# Side-chain changes in a minibinder against a Methanobacterium protein

The target was a dinitrogenase iron-molybdenum cofactor biosynthesis domain-containing protein from Methanobacterium, or possibly one domain of it.

Target sequence: MSIKVAVASSDGKYINQHFGMASQFLIFQLNDDGTHKFLELRENKPACGVDGHSATSMEDSVKLIADCQVVIASQIGPGAIDILLENNIDPYIAPTFIEDALEKMVEIRKKKND

Starting minibinder, 92 residues: NKYIERHKELAKEFFNLHAEIIKLYKKAGVKDANYIPDNPGTEPDPPQPLFPELVEKIKDPKIKKEAEKYADMIIDVEFEISEALKEIRKSQ

The binder's third helix lay across a target strand (D90 to A94) and neighboring helices, one bearing I81, D82 and L85, the other A101, K104, M105, I108 and K112. This surface mixed nonpolar side chains with charged ones. The binder's second helix met target Y14, T96 and F97, while the loop preceding it ran past target Q75, H18 and N16.

All structures and binding outcomes here were computed, and none was measured in the lab. Each variant made one change to the binder and was compared with the running best, initially the starting design.

## Variant 1: I75L

In the binder's third helix, I75 rested against target T96 and K104. Changing it to leucine was favored by the calculation, and this variant became the running best. L75 kept those neighbors and also reached target D100, while binder R89 picked up target P78. Leucine branches farther from the backbone than isoleucine and generally suits helices better, so either shape or helix stability may have helped.

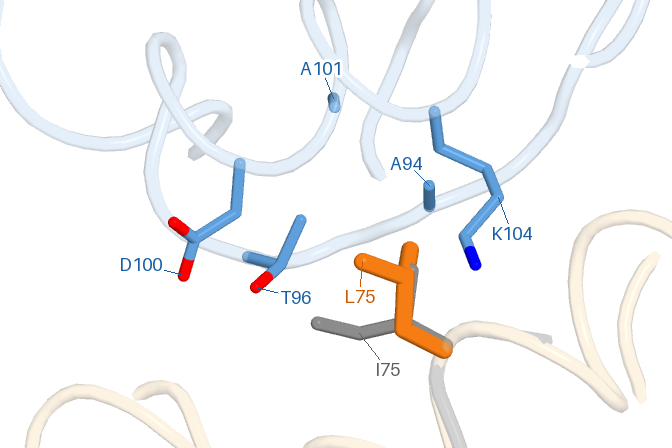
I75L near target T96, D100 and K104, with the old side chain gray, the new one orange and target residues blue. Dashes in these pictures mark polar contacts in a single prediction; the text follows the consensus of the predictions, so the two can differ.

## Variant 2: K86L

Farther along that helix, K86 touched target L85 and P91, formed a salt bridge with D90 and hydrogen-bonded to Y92. Leucine here was predicted to weaken binding and was not kept. It lay against the same residues but could not make the polar bonds, and binder G41 lost its backbone hydrogen bond to target Q75. On this background, the new packing may not have repaid those losses.

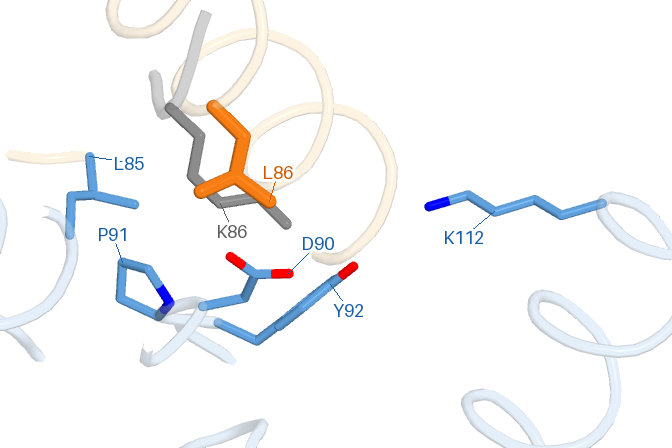
K86L beside target L85, D90, P91 and Y92.

## Variant 3: P44Q

The binder's loop residue P44 leaned on target H18. With glutamine in its place, the design ranked about the same, so proline stayed. Q44 found no lasting partner. Several other loop contacts disappeared while binder P49 gained one with target P95, suggesting that the loop could settle in different ways at little cost.

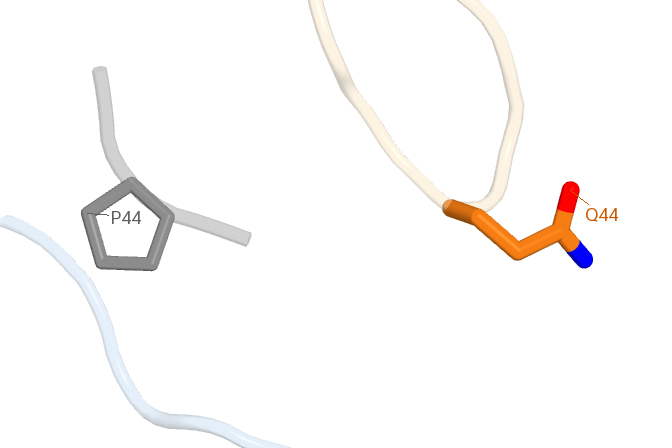
P44Q, with the old binder laid onto the new pose and no target residue close enough to draw.

## Variant 4: L50Y

At the end of the binder's loop, L50 contacted target Y14 and N16. Tyrosine left predicted binding essentially unchanged and was not adopted. The larger side chain made no consistent contact with the target, which implied that leucine's packing had contributed little.

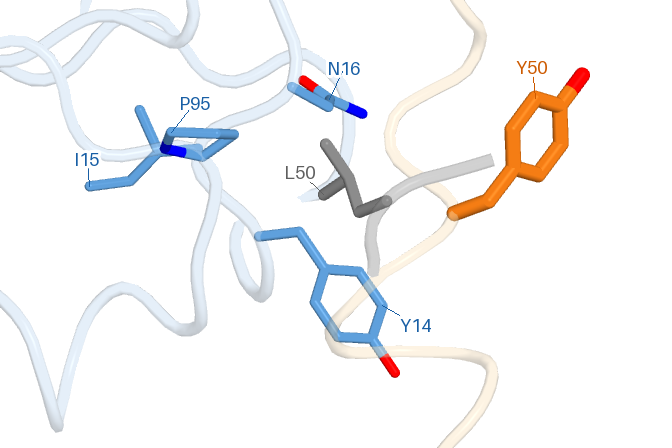
L50Y with target Y14, I15, N16 and P95.

## Variant 5: E43Y

Binder E43, also in the loop, only grazed target G77 and P78. The calculation neither favored nor disfavored tyrosine, and the running best stood. Y43 did not settle against the target. An aromatic ring usually needs a surface to cover, and this one apparently found none.

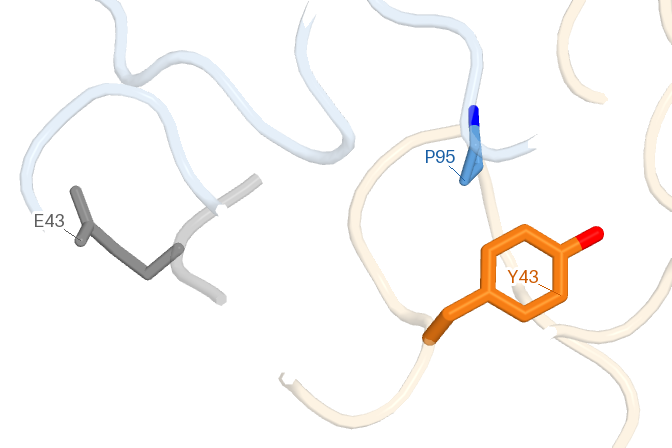
E43Y and target P95, with the old binder superimposed on the new pose.

## Variant 6: K86I

Binder K86, still bonded to target D90 and Y92 and touching L85 and P91, was changed to isoleucine. The variant ranked level with the running best and was set aside. I86 packed against all of these residues, while elsewhere contacts were traded, with binder R89 gaining target L85 and binder K90 losing it. Nonpolar packing may have roughly balanced the lost polar bonds.

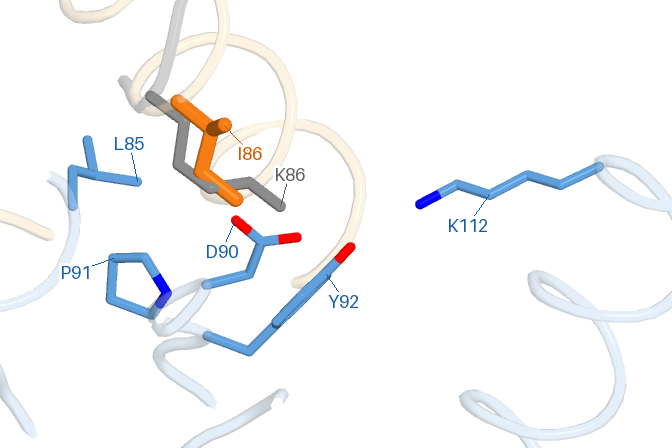
K86I among target L85, D90, P91 and Y92.

## Variant 7: P47G

P47 sat in the binder's loop without a regular target partner. Glycine made no appreciable difference to the ranking and was not retained. It also stayed clear of the target, and the backbone hydrogen bond from binder G41 to target Q75 disappeared. Since proline restricts a backbone and glycine frees it, rigidity at this position seemed unimportant.

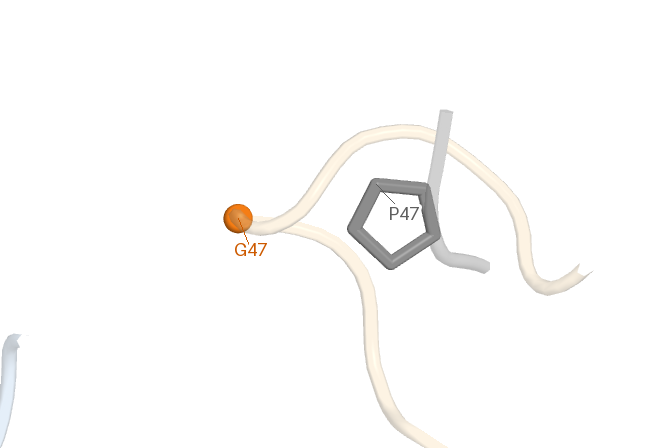
P47G, with the old binder overlaid on the new pose and no target residue within drawing range.

## Variant 8: N39L

Earlier in the binder's loop, N39 made a backbone hydrogen bond to target Q75. The leucine variant was predicted to bind more tightly, making N39L+I75L the running best. L39 kept that bond and added no target contact, while binder K86 lost its contact with target P91 and its hydrogen bond to Y92. The contacts did not explain the gain.

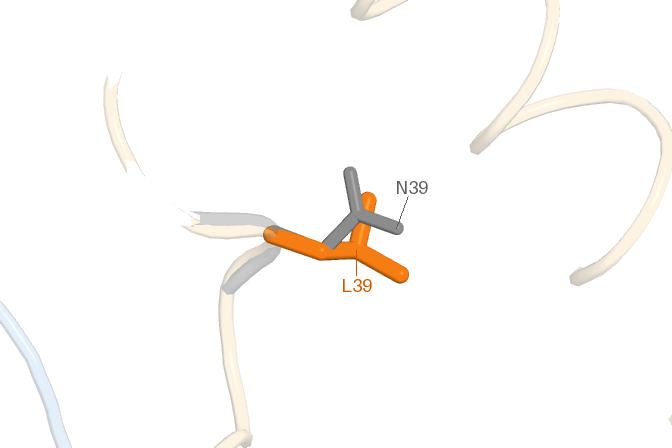
N39L, with no target residue near enough to be shown.

## Variant 9: K86L

Binder K86 now touched target L85 and paired with D90, but also lay close to the like charge of target K112. On this background, leucine ranked about the same and was not carried forward. L86 again covered target L85, D90, P91 and Y92. Lysine may have become cheaper to replace than in variant 2, having already lost its hydrogen bond.

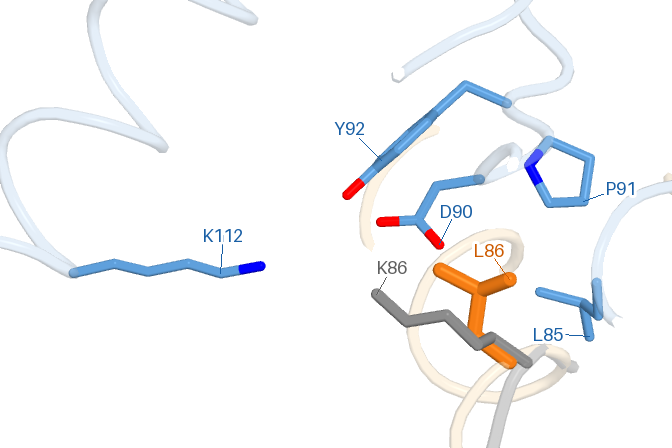
K86L with target L85, D90, P91, Y92 and K112.

## Variant 10: Q48R

The binder's loop residue Q48 had no persistent contact with the target. Predicted binding held steady with arginine, so glutamine remained. R48 found no partner either, and its added charge was probably too far from an acidic group on the target to matter.

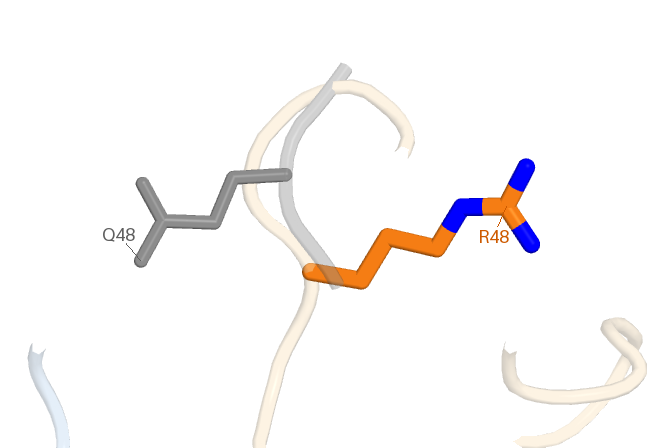
Q48R, with the old binder placed on the new pose and no target residue close enough to appear.

## Variant 11: K86I

Isoleucine replaced binder K86, which still contacted target L85 and D90 and sat near K112. This time the change was predicted to strengthen binding, and the running best became N39L+I75L+K86I. I86 lay against target L85, D90, P91 and Y92, and binder E83 gained target I108, although some contacts elsewhere lapsed.

Removing the repulsion from target K112 may have helped, but leucine had also done that, with the same neighbors and no gain. Isoleucine's branch next to the backbone, at the beta carbon, perhaps fitted better. The benefit appeared only with N39L present, a reminder that a change's value can depend on the rest of the sequence.

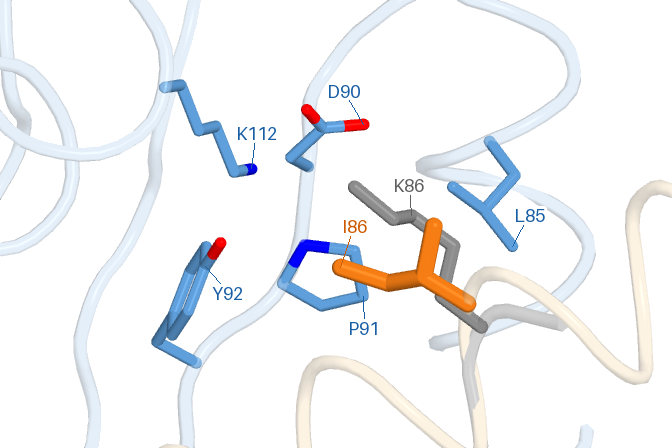
K86I next to target L85, D90, P91, Y92 and K112.

## Variant 12: R89K

Near the end of the binder's third helix, R89 formed a salt bridge with target D82 and touched P78, I81 and L85. The calculation was indifferent to lysine, and arginine stayed. K89 lost target P78 but preserved the salt bridge and the other packing. A positive charge on a long side chain appeared to serve in either form.

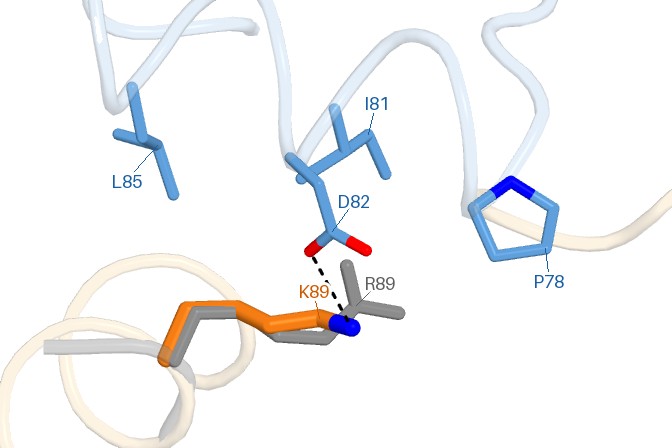
R89K facing target P78, I81, D82 and L85.

## Variant 13: D45K

D45, in the binder's loop, made no dependable target contact. Reversing its charge with lysine left the ranking about where it was, and the change was dropped. K45 merely brushed target H18. Binder P44 and L75 regained target H18 and K104, respectively, but neither charge at position 45 seemed to have a useful partner.

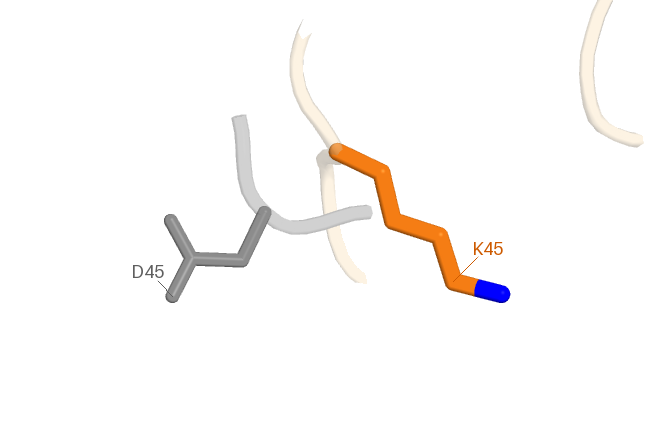
D45K, with no target residue close enough to include.

## Variant 14: E83G

From the binder's third helix, E83 hydrogen-bonded to target Y92, packed against Y92 and I108, and formed a salt bridge with K112. Glycine was predicted to bind about as well, though it was not kept. G83 retained only a glancing contact with target Y92. Exposed polar bonds compete with water and often yield little net benefit, which could explain why losing them was tolerated.

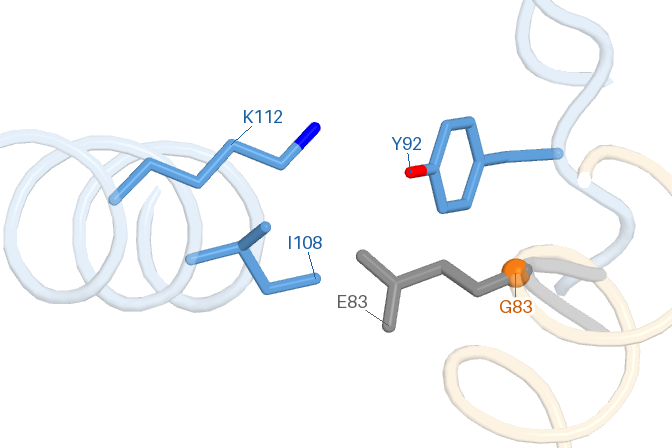
E83G alongside target Y92, I108 and K112.

## Variant 15: F51S

At the start of the binder's second helix, F51 had no stable contact with the target. Serine ranked about equally, leaving the running best in place. S51 did not engage the target either. Binder E56 gained a salt bridge to target K13, and binder P44 and L75 picked up target H18 and T96, respectively, evidently without net benefit.

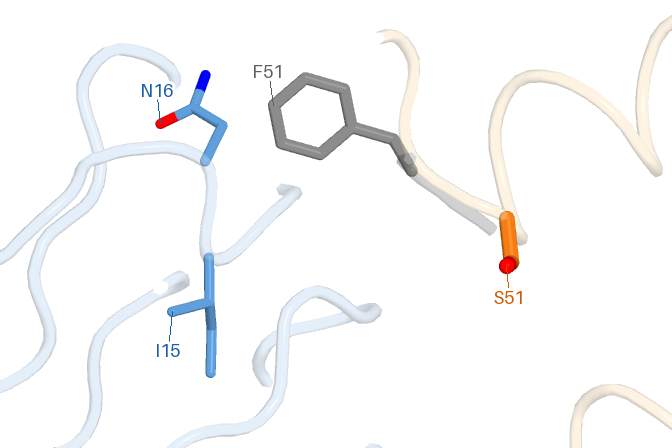
F51S near target I15 and N16.

## Variant 16: F51V

The same binder residue, F51, still without a target partner, was changed to valine. This variant ranked better, and the running best became N39L+F51V+I75L+K86I. V51 made no lasting target contact, while binder E56 paired with target K13 and binder L75 met target T96. Serine had produced those contacts too, so they could not by themselves explain the gain. A small nonpolar residue may have suited the binder's own packing better than either a large ring or a polar group.

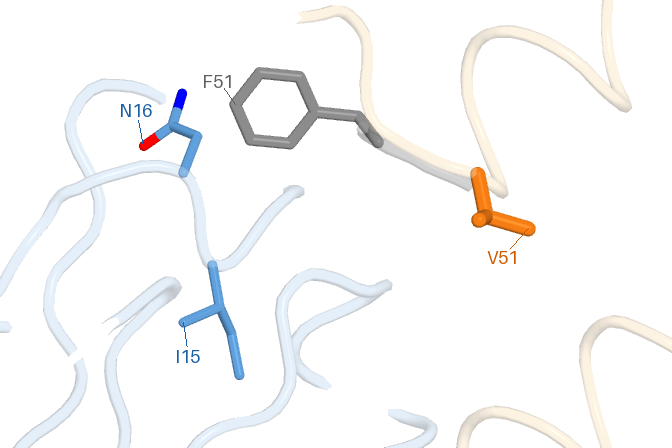
F51V near target I15 and N16.

## Variant 17: E53L

E53, in the binder's second helix, rested on target Y14. Leucine was disfavored by the calculation and was discarded. L53 kept target Y14 and reached P95 and T96, but binder L50 and P52 both lost target Y14, and P52 also lost T96. The leucine probably made its new contacts by displacing its neighbors.

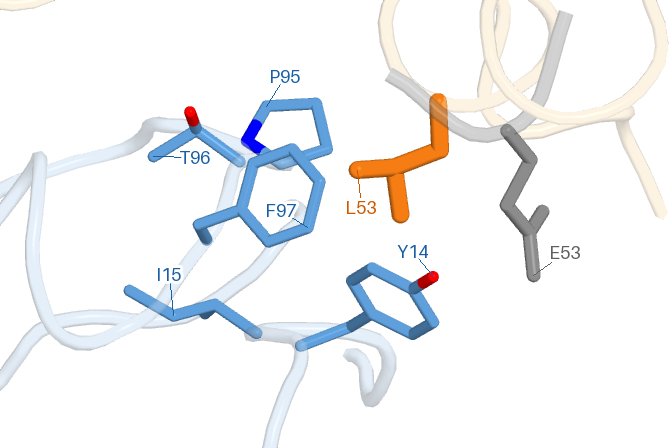
E53L with target Y14, P95, T96 and F97.

## Variant 18: I86T

Binder I86 lay across target L85, D90, P91 and Y92. Threonine brought no clear change in predicted binding, so isoleucine remained. T86 touched only target L85, while binder R89 gained target P78. Threonine is smaller and more polar but shares isoleucine's beta branch, hinting that shape mattered more here than the extent of packing.

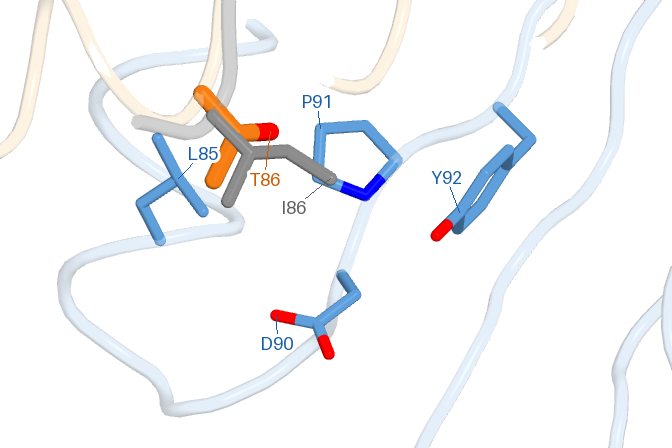
I86T beside target L85, D90, P91 and Y92.

## Variant 19: F79N

In the middle of the binder's third helix, F79 nestled among target Y92, A94, A101, K104, M105 and I108. The asparagine variant was predicted to bind more weakly, and phenylalanine was retained. N79 reached only target I108, and new contacts from binder D72 and L75 to target K104 did not compensate. A short polar amide was probably a poor substitute for a ring in this largely nonpolar pocket.

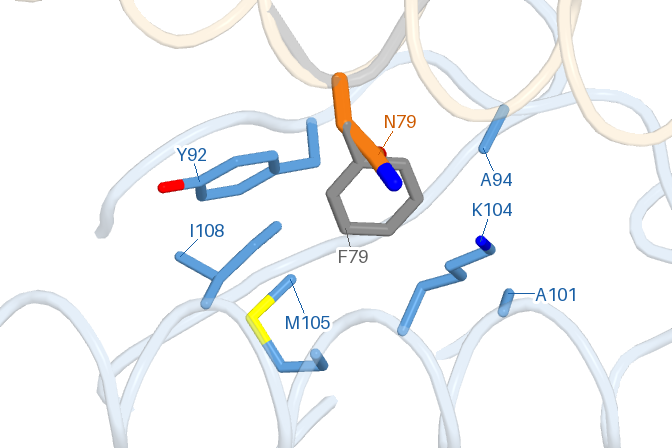
F79N amid target Y92, A94, A101, K104, M105 and I108.

## The final design and what this target wants

The best design overall was variant 16, N39L+F51V+I75L+K86I, which ranked far better than the start and had a confidently predicted interface.

Final sequence: NKYIERHKELAKEFFNLHAEIIKLYKKAGVKDANYIPDLPGTEPDPPQPLVPELVEKIKDPKIKKEAEKYADMILDVEFEISEALIEIRKSQ

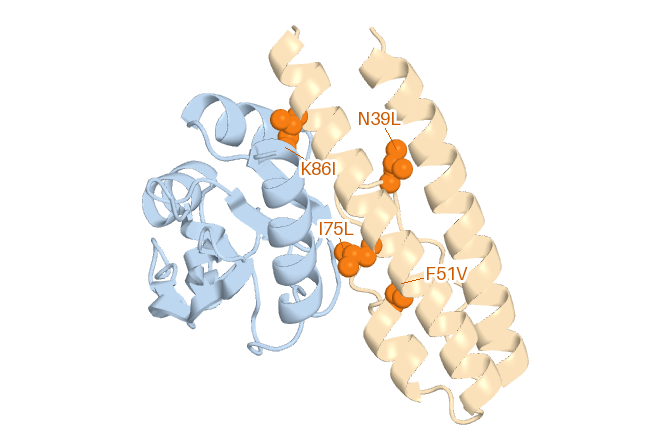
The whole final complex, with the target pale blue, the binder pale orange and side chains that differ from the start as orange spheres.

The predictions favored an interface built around the binder's third helix. Phenylalanine at binder position 79 filled the pocket between target Y92 and the helix bearing M105 and I108, and leucine at 75 lay against target T96 and D100. At binder position 86, isoleucine was preferred to lysine once N39L was present, and beta-branched threonine did about as well. Either arginine or lysine at binder position 89 could pair with target D82.

The binder's second helix supplied another patch, with P52, E53 and E56 gathered around target Y14 and F97. The calculation also favored leucine at binder position 39 and valine at 51, although neither side chain packed on the target. The changes tried from binder positions 43 to 50 made little difference, as did removing the side chain of E83.

The predictions argued against a small polar residue such as asparagine at binder position 79, and against leucine at 53, where extra packing came at the neighbors' expense. Leucine at binder position 86 was at best neutral.